Scientist: A phenylalanine stands out on a strand of our target, 4-coumarate--CoA ligase from flowering plants, with proline-rich loops nearby. The binder is a nanobody, numbered sequentially.

Target, possibly a single domain: FVVDRLKELIKYKAYQQVAPVELELILQSLPEIFDAAVMPYPHEEAGEIPMALVVRQPGSKITEAQIMEHVAKQVAPYKKVRKVLFIDSIPRSPAGKILRRQLSSHLSRL

Starting nanobody: QVQLQESGGGLVQAGGSLRLSCAASGNIVKYFNMGWYRQAPGKEREFVAAILSNGTINYADSVKGRFTISRDNAKNTVYLQMNSLKPEDTAVYYCASNYYGYWGQGTQVTVSS

How do they meet?

Colleague: That phenylalanine is Phe34. The binder's Asn33 lies against it and hydrogen-bonds to its backbone and to target Gln28, while binder Asn98 touches it and bonds to target Asp35. Binder Tyr31, Phe32 and Tyr99 cover the target's Arg92–Gly96 loop, and framework residues meet target Gln57 and Pro58. These structures and all the binding effects are computed, however believable, and none is measured. Each mutant is compared with the template, the best design so far.

Scientist: Does Tyr100His, in the binder's CDR3, improve recognition of the target?

Colleague: No, predicted recognition worsens sharply. Tyr100 only grazes target Ser89 and Arg92, yet with the smaller, more polar histidine there is no reliable pose. Such light contacts don't explain the loss.

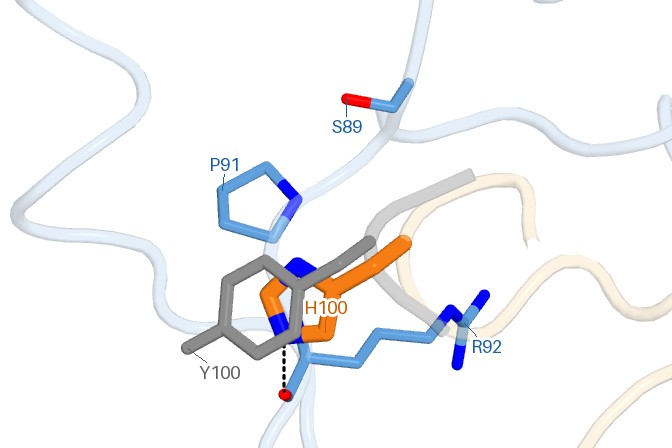
Tyr100His near target Ser89, Pro91 and Arg92, with the old side chain gray, the new one orange and target residues blue. Only one of the repeated predictions is pictured each time, with dashes for its possible hydrogen bonds; the description keeps to bonds found in a majority of the models.

Scientist: Do Phe32Pro in CDR1 and Leu52Gly in CDR2 together weaken or strengthen the grip?

Colleague: They greatly weaken the predicted grip. Phe32 rests on target Arg92, Pro94 and Gly96, Leu52 brushes target Gln28, and the mutant has no convincing placement. Proline removes the aromatic ring and constrains the backbone, while glycine loosens it, so either could be responsible.

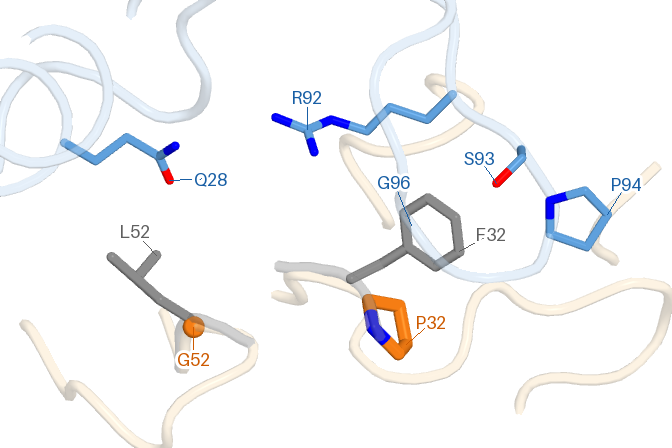
Phe32Pro and Leu52Gly laid onto the template's pose, near target Gln28, Arg92, Pro94 and Gly96.

Scientist: Does the Tyr99Phe mutant bind more tightly or more loosely than the template?

Colleague: Far more loosely, by prediction. This CDR3 tyrosine lies against target Pro94, and phenylalanine keeps the ring, yet the pose becomes uncertain. The missing hydroxyl has no evident bond to the target, so the contacts leave this unexplained.

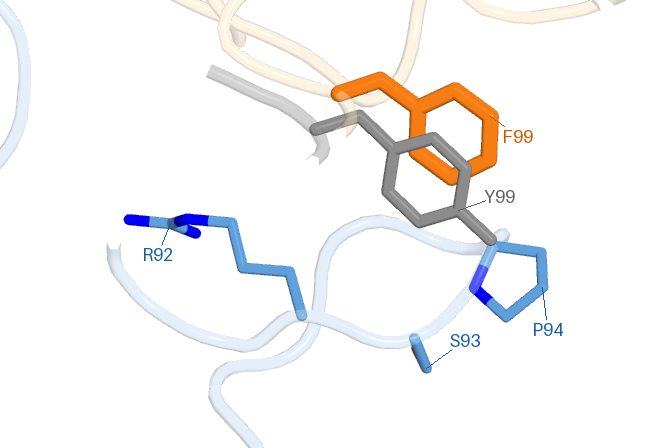
Tyr99Phe beside target Arg92, Ser93 and Pro94.

Scientist: Would Asn27Leu, Tyr31Val and Asn54Asp strengthen binding?

Colleague: Yes, modelled binding strengthens greatly, and this mutant becomes the template. In CDR1, Val31 touches target Ala95 and Gly96, where tyrosine met only Ala95, while Leu27 gives up asparagine's faint contact with target Pro94. In CDR2, Asp54 skims target Leu25 as asparagine did. A compact valine may fit the loop better, but the mutations share the credit.

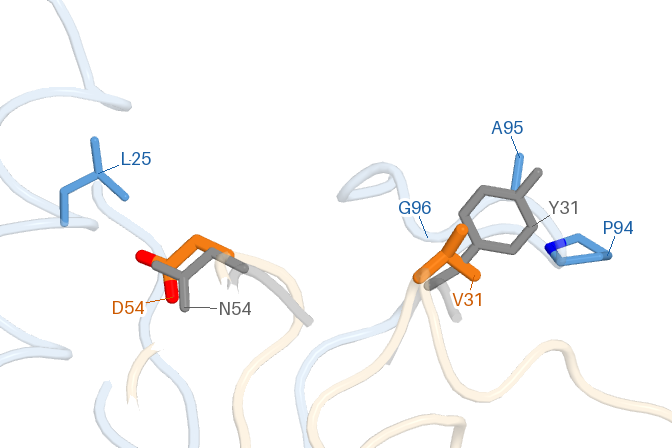
Tyr31Val and Asn54Asp with target Leu25, Pro94, Ala95 and Gly96.

Scientist: In which direction do Asn33Arg, Asn58Asp and Tyr99Ser push binding?

Colleague: Steeply downward, in the prediction. No dependable pose remains. Long, charged arginine replaces the small CDR1 amide bonded to target Gln28 and Phe34, aspartate brings a charge to the CDR2 contact with target Pro31, and serine removes the ring from target Pro94. Any of these could hurt.

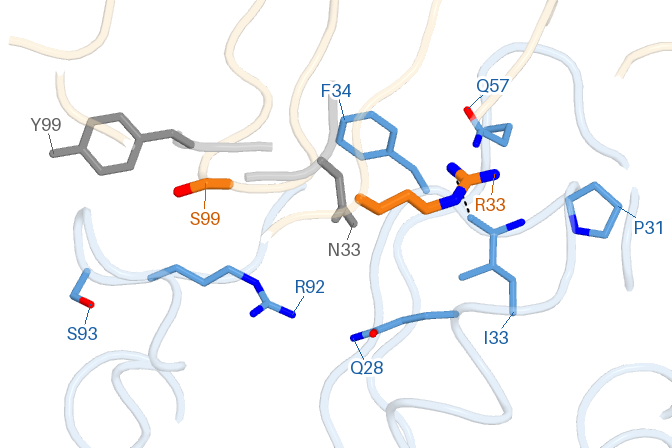
Asn33Arg and Tyr99Ser with target Gln28, Phe34, Arg92 and Ser93.

Scientist: Does Leu52Tyr give better recognition?

Colleague: Yes, predicted recognition improves, and the template now carries Tyr52. Leucine rested against target Gln28. Tyrosine keeps that contact, reaches Phe34, and hydrogen-bonds to target Gln57 and the backbone of target Ile33. Binder Asp54 also settles against target Leu25, and binder Asn58 bonds to the Gln28 backbone. A ring with a polar tip seems to suit this mix of aromatic surface and polar groups.

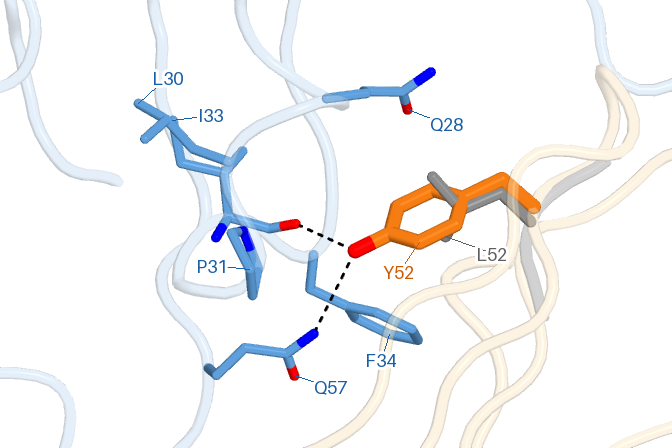
Leu52Tyr among target Gln28, Ile33, Phe34 and Gln57.

Scientist: Does Ala50Phe, also in CDR2, loosen or tighten the hold?

Colleague: It loosens the computed hold considerably. Alanine hardly reaches target Gln57. The new ring contacts target Phe34, as binder Tyr37 now does, but binder Asn33 and Tyr52 lose their packing there. The added bulk apparently displaces better partners.

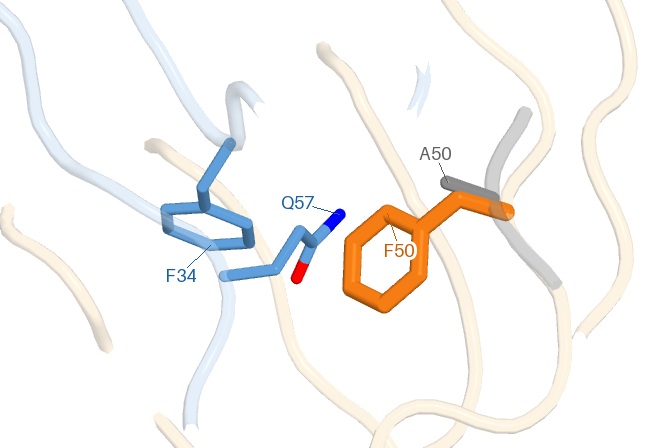
Ala50Phe beside target Phe34 and Gln57.

Scientist: Is the Tyr52Asn mutant a tighter or a looser binder?

Colleague: Looser, as modelled. Asparagine bonds to the target's Gln28 backbone but gives up tyrosine's packing and its bonds to target Ile33 and Gln57. Binder Asn33 also slips off the Phe34 ring, and binder Asn58 loses its bond to Gln28. Polarity without tyrosine's reach seems insufficient.

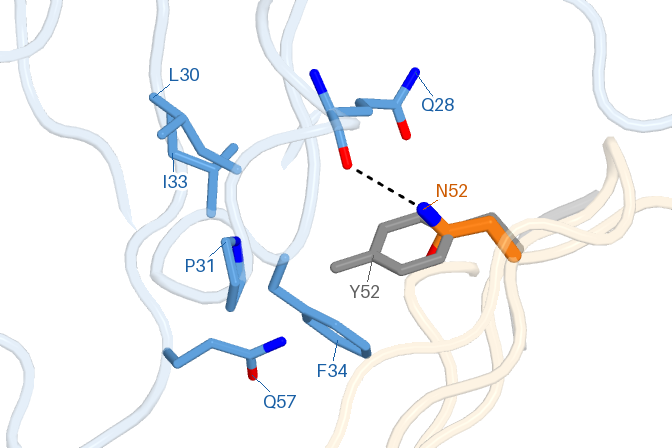
Tyr52Asn near target Gln28, Ile33, Phe34 and Gln57.

Scientist: Would Tyr52Ala, Asn98Gln and Tyr100His firm up the grip?

Colleague: No, the expected grip is much weaker, with no trustworthy pose. Alanine removes the Tyr52 ring and hydroxyl, and glutamine lengthens the CDR3 amide fitted to target Phe34 and Asp35. Histidine at 100, where tyrosine now brushes target Arg92 and Leu99, was already damaging alone, so Asn98Gln can't be judged separately.

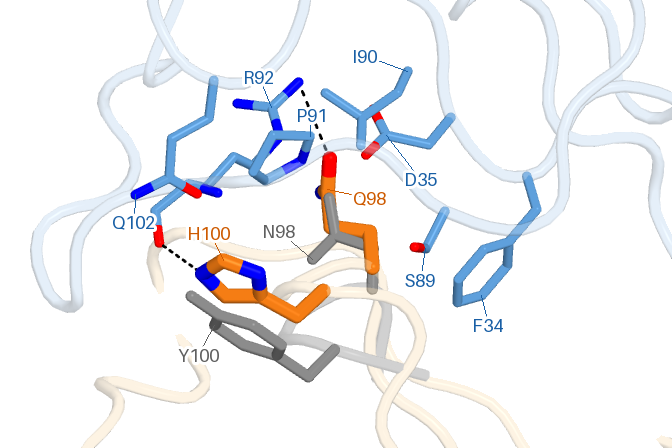
Asn98Gln and Tyr100His with target Phe34, Asp35, Pro91 and Arg92.

Scientist: Which way do Phe32Trp and Asn33Arg move binding?

Colleague: Far downward, by prediction, and the binder finds no settled position. These CDR1 neighbours both grow, one against the target's Arg92–Gly96 loop and the other against Gln28 and Phe34. Crowding is plausible, though neither mutation is isolated.

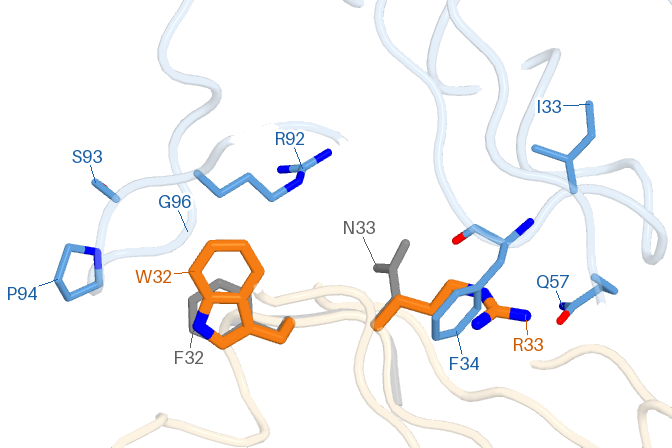
Phe32Trp and Asn33Arg laid onto the template's pose, near target Phe34, Arg92, Pro94 and Gly96.

Scientist: Is the target better recognized with Ser97Asp?

Colleague: No, computed recognition is much poorer. This CDR3 serine only just touches target Phe34, and with aspartate the placement becomes unreliable. A larger, negative side chain may be poorly tolerated beside that nonpolar ring and near the acidic target Asp35.

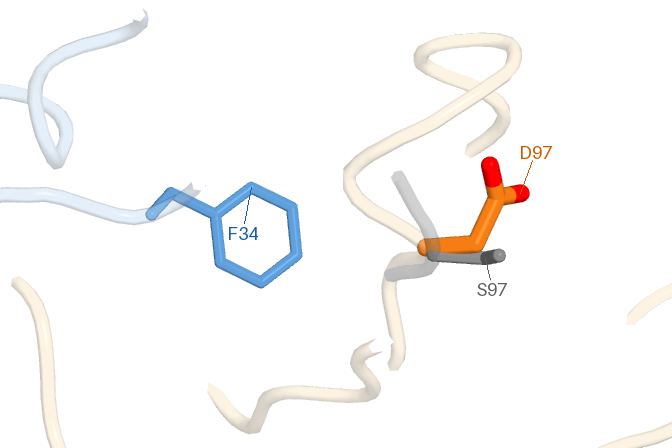
Ser97Asp laid onto the template's pose, beside target Phe34.

Scientist: Do Asn58Leu and Tyr100Phe weaken or strengthen the hold?

Colleague: They weaken the predicted hold. Leu58 stays on target Pro31 but loses asparagine's bond to the Gln28 backbone, and binder Asp54 eases off target Leu25. Phe100 sits against target Pro91 and Arg92, more snugly than tyrosine sat. The extra packing brings no net gain, and the cost could come from either mutation.

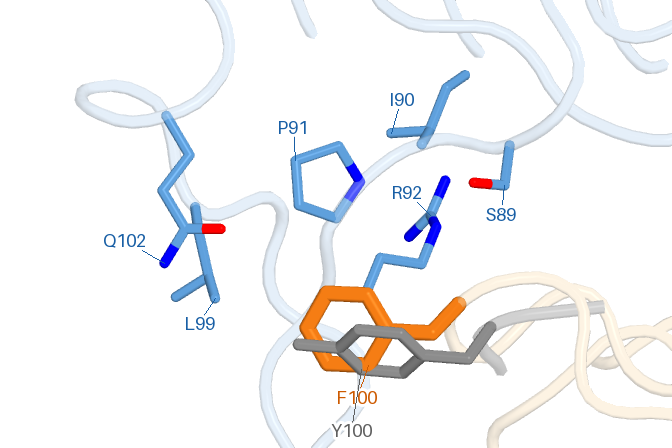
Tyr100Phe near target Pro91, Arg92 and Leu99.

Scientist: With Tyr52Thr, Asn58Val and Tyr100Thr, is binding tighter or looser?

Colleague: Much looser in the prediction, and the binder sits differently. Thr52 merely grazes target Val21, Val58 moves from target Gln28 and Pro31 to Glu22 and Leu25, and Thr100 has no lasting contact. These short, branched side chains seem unable, as a set, to maintain the earlier arrangement.

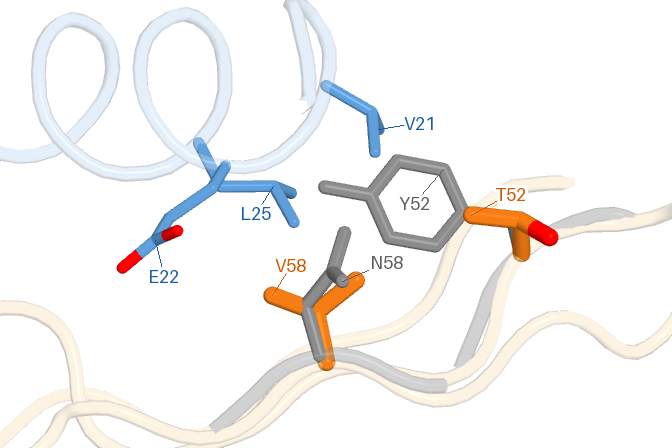
Tyr52Thr and Asn58Val near target Val21, Glu22 and Leu25, with the old binder laid onto the new pose.

Scientist: Would Tyr52Gly with Tyr99Trp strengthen the grip?

Colleague: No, the modelled grip weakens greatly. Trp99 extends from target Pro94 across Ser93 and Arg92 and bonds to the Arg92 backbone. However, Gly52 loses all of tyrosine's contacts, binder Asn33 stops packing against Phe34, and binder Asn58 loses its Gln28 bond. Those losses may outweigh any benefit from tryptophan, whose own effect is unknown.

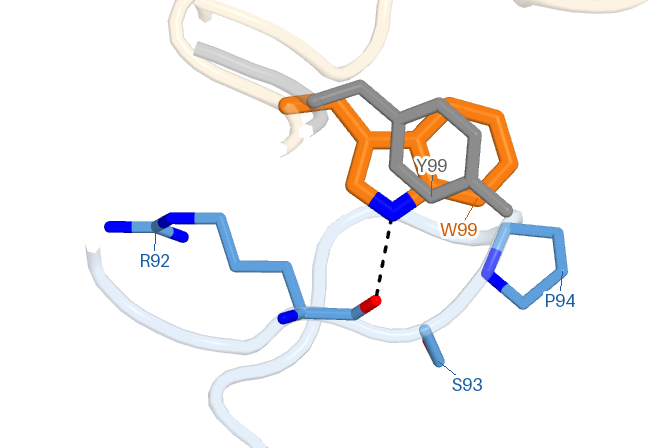
Tyr99Trp against target Arg92, Ser93 and Pro94.

Scientist: Where do Ala50Gly, Tyr52Phe and Asp54Glu take binding?

Colleague: A long way down, by prediction. Gly50 loses alanine's light touch on target Gln57, while Glu54 still meets target Leu25. Phe52 keeps the ring against target Gln28 and Phe34 but lacks the bonds to Ile33 and Gln57, and binder Asn33 loses its Phe34 packing. That suggests the hydroxyl matters, although the other mutations may contribute.

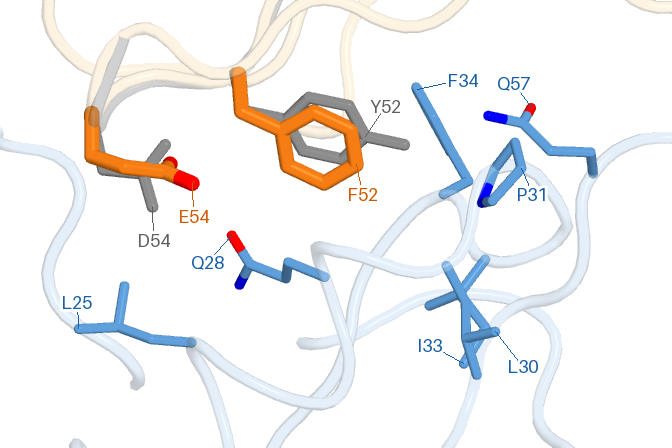
Tyr52Phe and Asp54Glu with target Leu25, Gln28, Ile33, Phe34 and Gln57.

Scientist: Do Asn33Gln and Tyr59Val improve recognition?

Colleague: No, predicted recognition falls sharply, leaving no credible pose. Tyr59, in CDR2, has no regular target contact, though it could support the binder's fold. Glutamine retains the Asn33 amide but adds a carbon, perhaps misaligning it with target Gln28 and the Phe34 backbone. That fits the arginine mutants, but position 33 never changes alone.

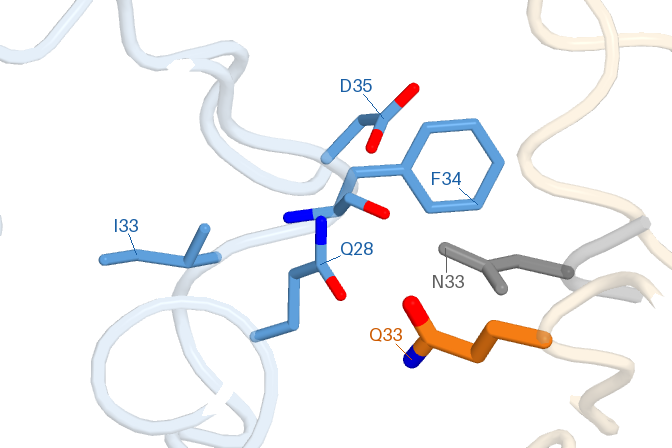
Asn33Gln near target Gln28, Ile33, Phe34 and Asp35.

Scientist: Do Ile28Thr and Asn58Trp weaken or strengthen the grip?

Colleague: They strengthen the predicted grip, making this mutant the template. Binder position 28, in CDR1, has no persistent target contact with either residue. Trp58 trades asparagine's bond to the Gln28 backbone for packing across target Ser29 and Pro31, while binder Tyr52 and Asp54 lose their packing on target Gln28 and Leu25. The broad indole may cover this patch better than the smaller residues tried, though Thr28 could help indirectly.

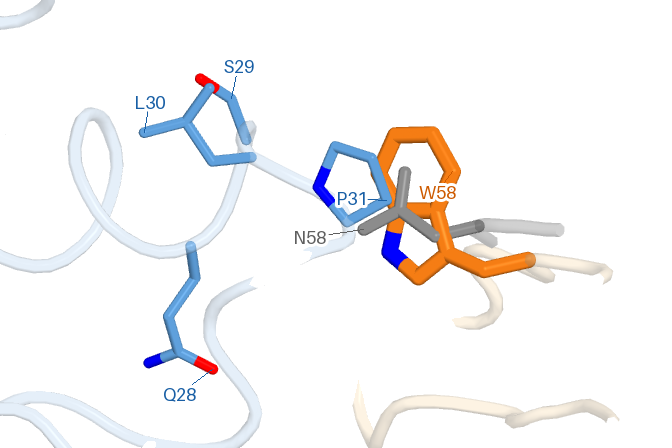
Asn58Trp with target Gln28, Ser29, Leu30 and Pro31.

Scientist: Which design is best overall?

Colleague: That one, carrying Asn27Leu, Ile28Thr, Tyr31Val, Leu52Tyr, Asn54Asp and Asn58Trp. It is predicted to bind far better than the starting nanobody, with a confidently modelled interface.

Final nanobody: QVQLQESGGGLVQAGGSLRLSCAASGLTVKVFNMGWYRQAPGKEREFVAAIYSDGTIWYADSVKGRFTISRDNAKNTVYLQMNSLKPEDTAVYYCASNYYGYWGQGTQVTVSS

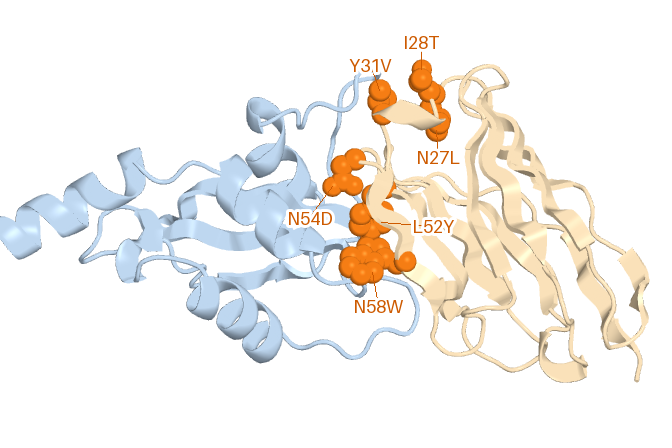
The whole final complex, with the target pale blue, the binder pale orange and side chains that differ from the start as orange spheres.

Scientist: What does this target want from a binder?

Colleague: Around target Phe34, the predictions favor side chains that both pack and hydrogen-bond. Binder Tyr52 has the clearest support, reaching the target's Ile33 backbone and Gln57. The short amides of binder Asn33 and Asn98 bond to target Gln28, the Phe34 backbone and Asp35, and binder Ala50 and Ser97 are small neighbours worth keeping.

On the target's loops, the favored designs rely largely on rings. Binder Trp58 covers Pro31, Phe32 and Tyr99 cover Pro94, Tyr100 meets Pro91, and compact Val31 touches Ala95. Framework Tyr37, Phe47 and Trp103, never varied here, hold target Gln57 and Pro58.

The predictions argue against phenylalanine at binder position 50 or 99, aspartate at 97, histidine at 100, and losing the tyrosine at 52. Longer side chains at 33 and 98 also fare badly, though only in combinations. A new contact is of doubtful value when it comes at the expense of those already surrounding target Phe34.